A nanobody against a Nocardia anti-sigma factor antagonist

Our target is an anti-sigma factor antagonist from Nocardia: MSGERVSPLLRTEQRTEGSAVVVTVAGEVDMNSAPELQSALDRALQGEPTAVVLDMTEVGFLGSAGLSVLLATSQSTATGGLRVVASPAVRRPIEVTALDALLPLFPTVADALAAPEQTTSA

We start from this nanobody: QVQLQESGGGLVQAGGSLRLSCAASGYSIIDLFMGWYRQAPGKEREFVAAIFPDGSTNYADSVKGRFTISRDNAKNTVYLQMNSLKPEDTAVYYCAAIDLDRRPNPEYWGQGTQVTVSS

Folding the sequences together gives this model.
């Protein structure tokens, strides 16, 4: 009997909005799927956009591996270069770990795109 | 169930140092987010420092360069080394453990230890 698939399904897609890139993610981010999130963010950053807006409104779970991806990506970009639109399931772990000081959270993609850029030398 | 017990608080002169300990029992802390928070009288609880399962750390701006969080997995204990203490650091310090990989995310809190910094 084949076992039930334990890897969560993670879907990603990207689009350009002006000089920014919007990465839309759906599903669950855990140890098995976090590499897919990392790959999507790496691709988004290749063009050196003014910001990457990570739309996680359809993400139902964000575990420690996913948080580590977000932290590492935030540390490798200019302040405000990674912006997050979070579902409740994403907001909770970011807030309780105090990562919201490093990961700007926005209520909508439109708000995230409209935010002023805060640039220091990268 | 994770039970957390803080110790190491006390009265210290400004500029001094203290080391807080948070001993955990019931579960191993190796896979848990471990954090220190503090609450001064009349203020809301605020984040101080944290260590993630992968060893990454995060600090509140007000304590960076002065406080260091560390863990000893063999002793199942997390530490907060507090140097260059200021009167503004006076608060009850709470240790917290969060299992970020379980749904819902269980949180466990200690009872707190008082730190008082006199001028």
């Amino acid at each position: 009997m084949s076992g039930e698939r334990v890897s969560p399904l993670l879907r990603t897609e990207q689009r350009t909005e002006g000089s920014a890139v919007v990465v839309t993610v759906a599903g669950e981010v855990d140890m098995n799927s976090a590499p897919e999130l990392q790959s999507a963010l790496d691709r988004a950053l290749q063009g050196e956009p003014t910001a990457v807006v990570l739309d996680m409104t359809e993400v139902g779970f964000l575990g420690s591996a996913g948080l580590s991806v977000l932290l590492a990506t935030s540390q490798s970009t200019a302040t405000g270069g990674l912006r997050v639109v979070a579902s409740p399931a994403v907001r909770r772990p970011i807030e309780v770990t105090a990562l919201d000081a490093l990961l700007p959270l926005f209520p909508t993609v439109a708000d995230a795109l409209a935010a002023p850029e805060q640039t220091t030398s990268a | 169930q994770v039970q957390l017990q803080e110790s190491g608080g006390g009265l210290v002169q400004a500029g001094g140092s203290l080391r807080l300990s948070c001993a955990a029992s019931g579960y191993s802390i190796i896979d848990l987010f471990m954090g220190w928070y503090r609450q001064a009288p009349g203020k809301e609880r605020e984040f101080v420092a944290a260590i993630f399962p992968d060893g990454s750390t995060n600090y509140a701006d007000s304590v960076k360069g002065r406080f260091t969080i560390s863990r000893d997995n063999a002793k199942n204990t997390v530490y907060l080394q507090m140097n260059s203490l200021k009167p503004e650091d006076t608060a009850v310090y709470y240790c917290a453990a969060i299992d970020l990989d379980r749904r819902p995310n269980p949180e466990y809190w200690g009872q707190g230890t008082q730190v008082t910094v006199s001028s």

Let's look at the site, numbering each chain sequentially rather than by antibody convention. The binder's CDR2 and CDR3 loops meet a helical stretch of the target around S64 and S68. Its hydrophobic side chains cover target V96, T97, A98 and L99, and CDR3 reaches target loop residues E28 and F61. Every structure and binding effect here comes from prediction, and none from the bench. We compare each variant with the parent sequence, the best design up to that point.

1. We begin with S to V at position 56 in CDR2 and L to H at position 100 in CDR3. S56 grazes target L71, while L100 rests against target S64, L67 and T97. According to the structural model, the pair decreases binding, so we discard it. V56 has no steady partner, H100 keeps only S64, and binder D54 loses its hydrogen bond to target S68. A polar ring may suit position 100 poorly, but either mutation could be responsible.

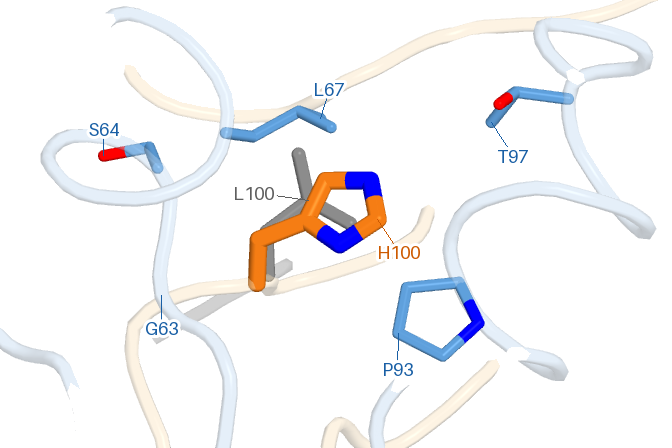
L to H at position 100, with the old side chain gray, the new one orange, and target residues including S64, L67 and T97 blue. The close-ups each come from a single predicted structure, whose polar contacts are dashed; the description keeps to bonds found in a majority of the models.

2. Now take L to I at position 100 with D to L at position 101. L100 lies against target S64, L67 and T97, and D101 hydrogen-bonds to the backbone and side chain of S64. With these mutations, predicted affinity falls sharply. I100 touches target S64 and P93, while L101 meets target F61. Leucine's side chain cannot hydrogen-bond, which probably contributes to the loss.

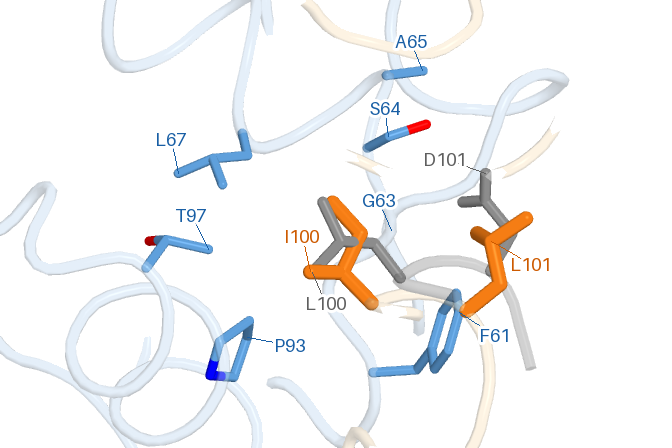
L to I at position 100 and D to L at position 101, near target F61, S64 and P93.

3. Here is L to Y at position 100 alone, replacing the same leucine against target S64, L67 and T97. Should we make this mutation, recognition is expected to deteriorate greatly. Yet tyrosine keeps those partners, adds target P93 and hydrogen-bonds to T97. Its bulk may unsettle its neighbours, since binder F52 leaves target L99 and binder I98 leaves target V96.

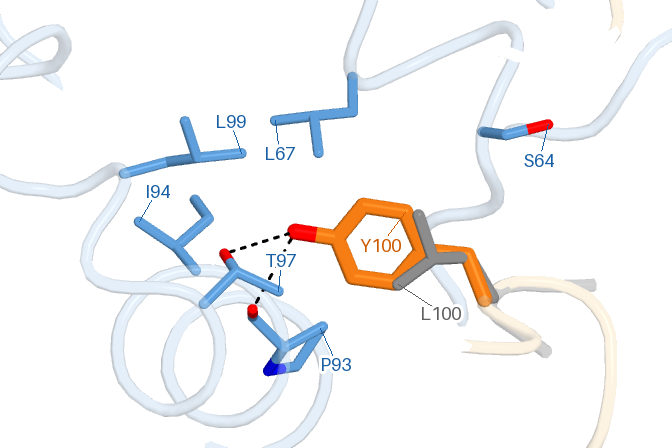
L to Y at position 100, among target S64, L67, P93 and T97.

4. Next, L to Y at position 100 comes with S to A at position 56. The leucine contacts target S64, L67 and T97, and the serine skims target L71. Under this pair, modelled binding is far worse. A56 brushes target S68, and Y100 adds target G63 and a hydrogen bond to the target's P93 backbone. Binder F47 and F52 lose target A98 and L99 respectively, again suggesting crowding.

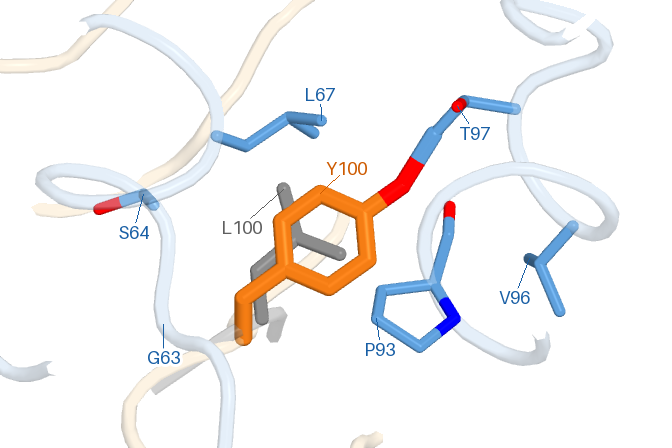
L to Y at position 100, beside target G63, S64, P93 and T97.

5. We turn to CDR2 and D to T at position 54, where aspartate hydrogen-bonds to target S68. The variant's predicted grip loosens. T54 finds no lasting contact, perhaps because its hydroxyl cannot reach the serine. Our parent sequence is still the starting one.

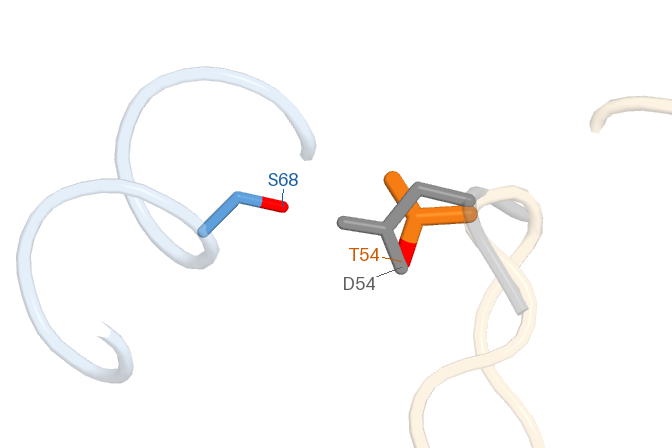
D to T at position 54, with target S68.

6. Nearby is T to L at position 57, where threonine has no steady target contact. Against the parent sequence, the computed advantage goes to the variant, and we carry it forward. L57 only grazes target L71 and Q75, so the contacts do little to explain the gain.

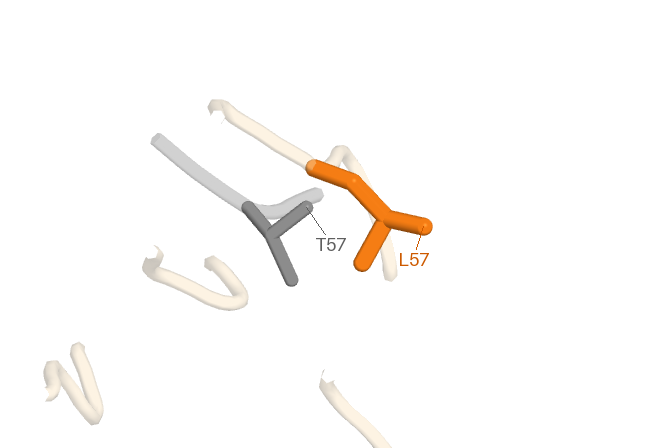
T to L at position 57, with no target residue close enough to draw.

7. Consider P to L at position 53 in CDR2 and I to F at position 98 in CDR3. The proline sits against target S64, the isoleucine against target V96. The model says binding decreases. F98 keeps V96, but L53 loses steady contact, binder D54 releases target S68, and binder L100 leaves target T97. Proline may help shape CDR2, though we cannot separate the mutations.

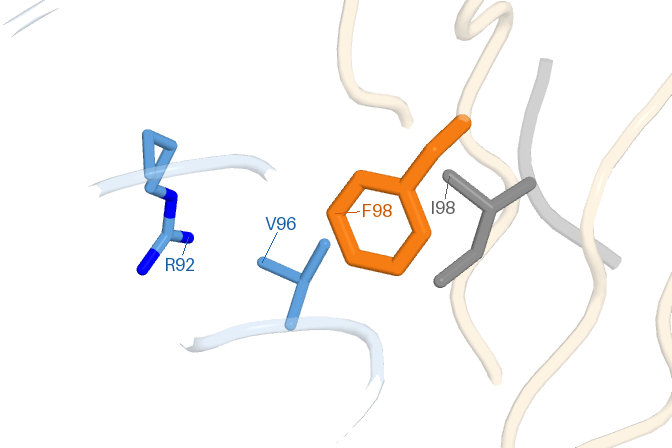
I to F at position 98, near target R92 and V96.

8. What about L to V at position 100, where leucine meets target S64, L67 and T97? Predicted affinity stays about where it was, and we keep leucine. Valine touches target G63, S64 and L67, suggesting that a compact aliphatic side chain suffices even without T97.

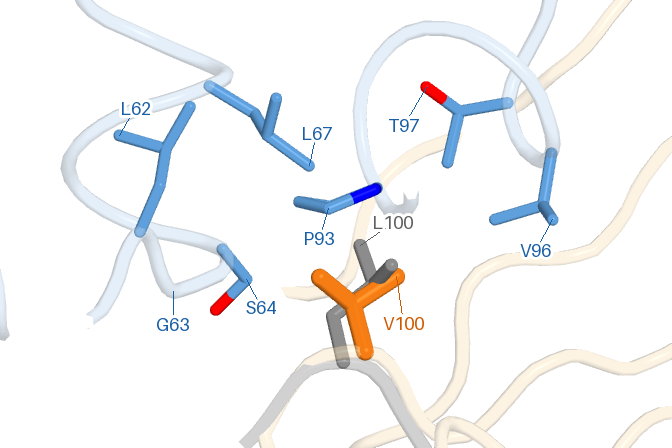
L to V at position 100, among target G63, S64, L67 and T97.

9. This variant combines F to G at position 33 in CDR1, L to D at position 57 and R to K at position 103 in CDR3. F33 covers target T97, L57 skims target L71 and Q75, and R103 forms a salt bridge with target E28 while leaning on target F61. Should all three be made, recognition is predicted to deteriorate severely. No reliable pose emerges, so we cannot read new contacts. Losing the aromatic ring is one possible cause.

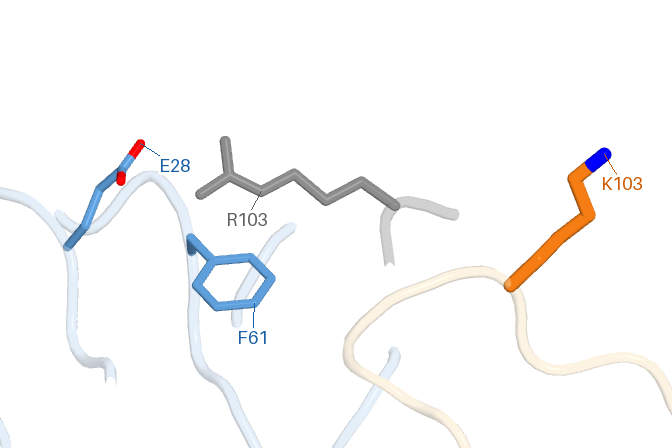
R to K at position 103, near target E28 and F61, with the variant laid onto the parent's pose.

10. Now we have F to W at position 33, L to N at position 100 and R to V at position 103. On the target, the phenylalanine meets T97, the leucine S64, L67 and T97, and the arginine E28 and F61. Under these mutations, computed binding is worse. The pose shifts: W33 keeps T97, its backbone bonds to S64, and N100 bonds to the target backbone at S64 and A65. That apparently cannot offset losing the salt bridge and several CDR2 contacts.

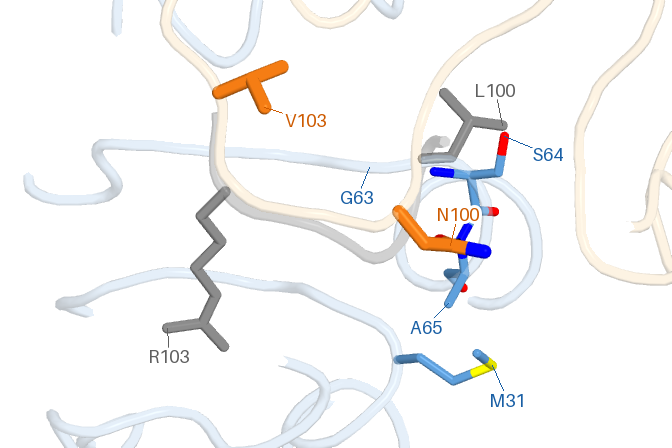
L to N at position 100 and R to V at position 103, near target M31, S64 and A65, with the parent laid onto the new pose.

11. Take S to N at position 28 in CDR1 with I to H at position 98. The serine has no steady partner, and the isoleucine touches target V96. The modelled grip tightens, and both mutations join the parent sequence. N28 remains unengaged, while H98 spans target V96 and T97. Binder framework residue Y37 moves its hydrogen bond from the V96 backbone to that of T97, and binder F33 replaces F52 against target L99. Histidine may suit this partly polar patch, but its effect is not isolated.

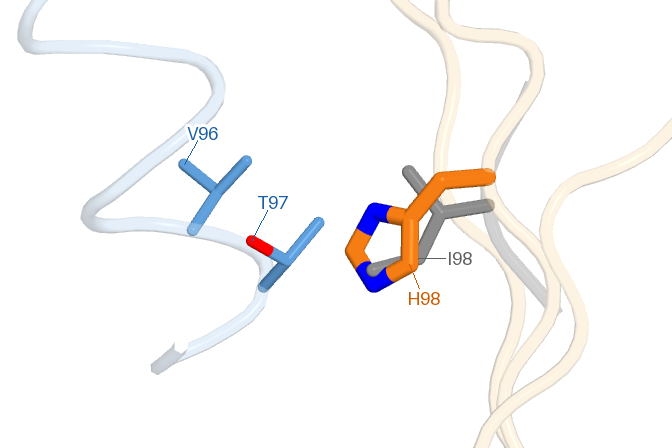
I to H at position 98, beside target V96 and T97.

12. Next is D to M at position 54, replacing the aspartate bonded to target S68. Here the predicted advantage lies heavily with the parent sequence. Methionine makes no steady contact, and binder F33, Y37 and F52 undo the shifts we just saw. The serine's hydroxyl probably needs a well-placed polar partner.

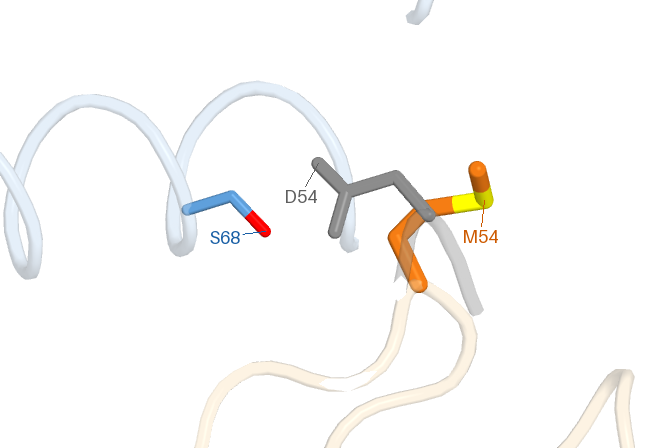
D to M at position 54, with target S68.

13. We pair F to Y at position 52 with D to N at position 101. F52 lies along target S64, L67, S68 and L71, and D101 hydrogen-bonds to S64. According to the model, binding decreases greatly. N101 preserves the hydrogen bonds, while Y52 retains only L67 and L71. The added hydroxyl may fit badly, or the lost charge may matter.

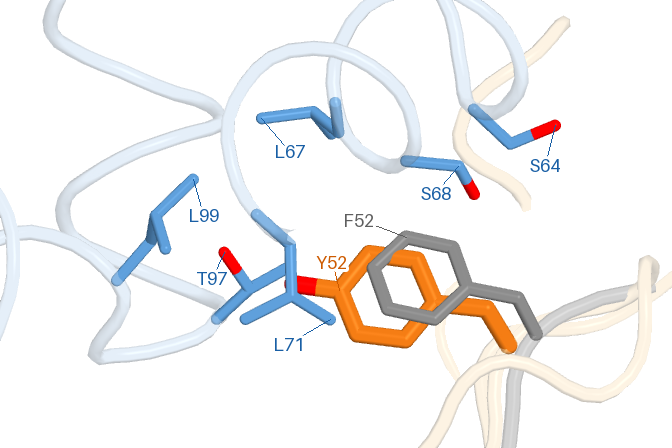
F to Y at position 52, along target S64, L67, S68 and L71.

14. Here come D to N at position 54, N to F at position 58 and R to S at position 102. The old residues respectively bond to target S68, rest on target L71 and graze target F61. With these mutations, predicted affinity rises, and we keep all three. N54 preserves its hydrogen bond, S102 remains peripheral, and F58 spreads across target S68, L71, A72 and Q75. Covering the helix with a ring plausibly helps, although the gain belongs to the group.

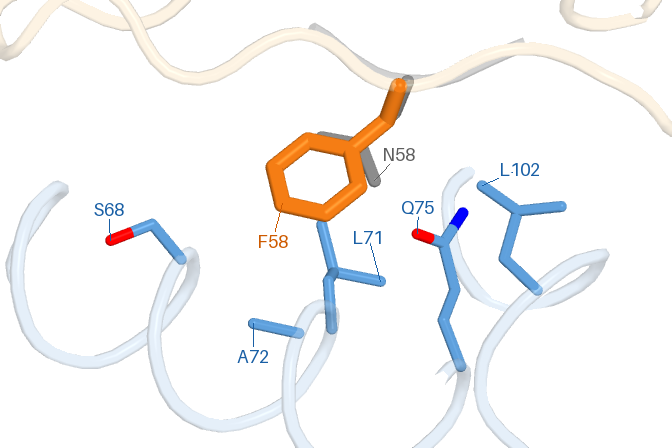
N to F at position 58, beside target S68, L71, A72 and Q75.

15. In CDR3, consider D to K at position 101 and R to Q at position 103. The aspartate bonds to target S64, and the arginine engages target E28 and F61. Should both change, recognition is expected to deteriorate. K101 merely brushes F61, and Q103 target R92, so the missing hydrogen bonds and salt bridge are the likely cost.

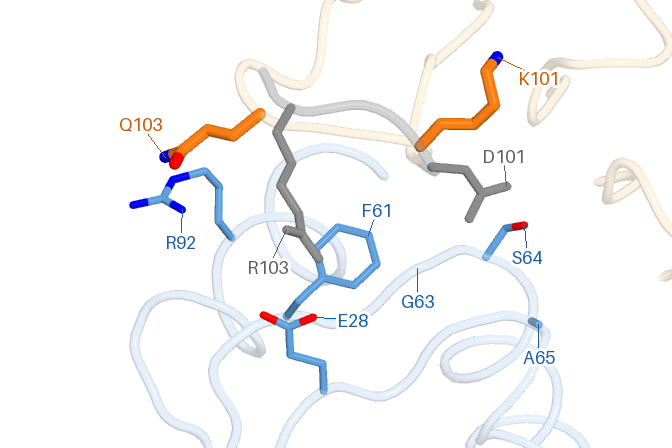
D to K at position 101 and R to Q at position 103, near target E28, F61, S64 and R92.

16. In CDR2, take F to T at position 52 and F to M at position 58. Together these rings cover target S64, L67, S68, L71, A72 and Q75. Under this pair, predicted binding is far worse. T52 hydrogen-bonds to S68 as binder N54 lets go, and M58 meets target L71 and L99. Reduced coverage of the helix probably outweighs these new contacts.

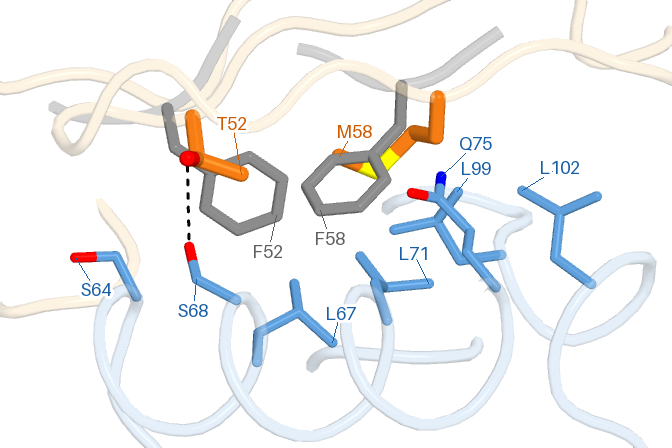
F to T at position 52 and F to M at position 58, near target S68, L71 and L99.

The best design is variant 14, predicted to bind far better than the start. It carries N28, N54, L57, F58, H98 and S102: QVQLQESGGGLVQAGGSLRLSCAASGYNIIDLFMGWYRQAPGKEREFVAAIFPNGSLFYADSVKGRFTISRDNAKNTVYLQMNSLKPEDTAVYYCAAHDLDSRPNPEYWGQGTQVTVSS

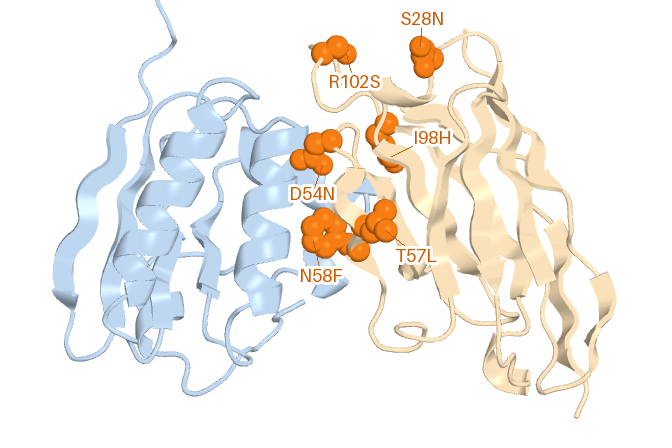
The whole final complex, with the target pale blue, the binder pale orange, and side chains that differ from the start as orange spheres.

So what does this target want? Along its helix from S64 to Q75, the predictions favor phenylalanines at binder positions 52 and 58, with proline at 53 and leucine at 57. At binder position 54, aspartate or asparagine supplies the hydrogen bond to target S68. Around target T97, they favor binder F33, Y37, F47 and H98, though the framework pair is never varied. In CDR3, they favor leucine or valine at 100, aspartate at 101 for target S64, and arginine at 103 for target E28 and F61.

Many of these preferences rest on combined mutations. The clearest things to avoid are tyrosine at binder position 100 and threonine or methionine at 54. More broadly, the predictions favor added contact when the polar anchors and neighbouring packing survive it.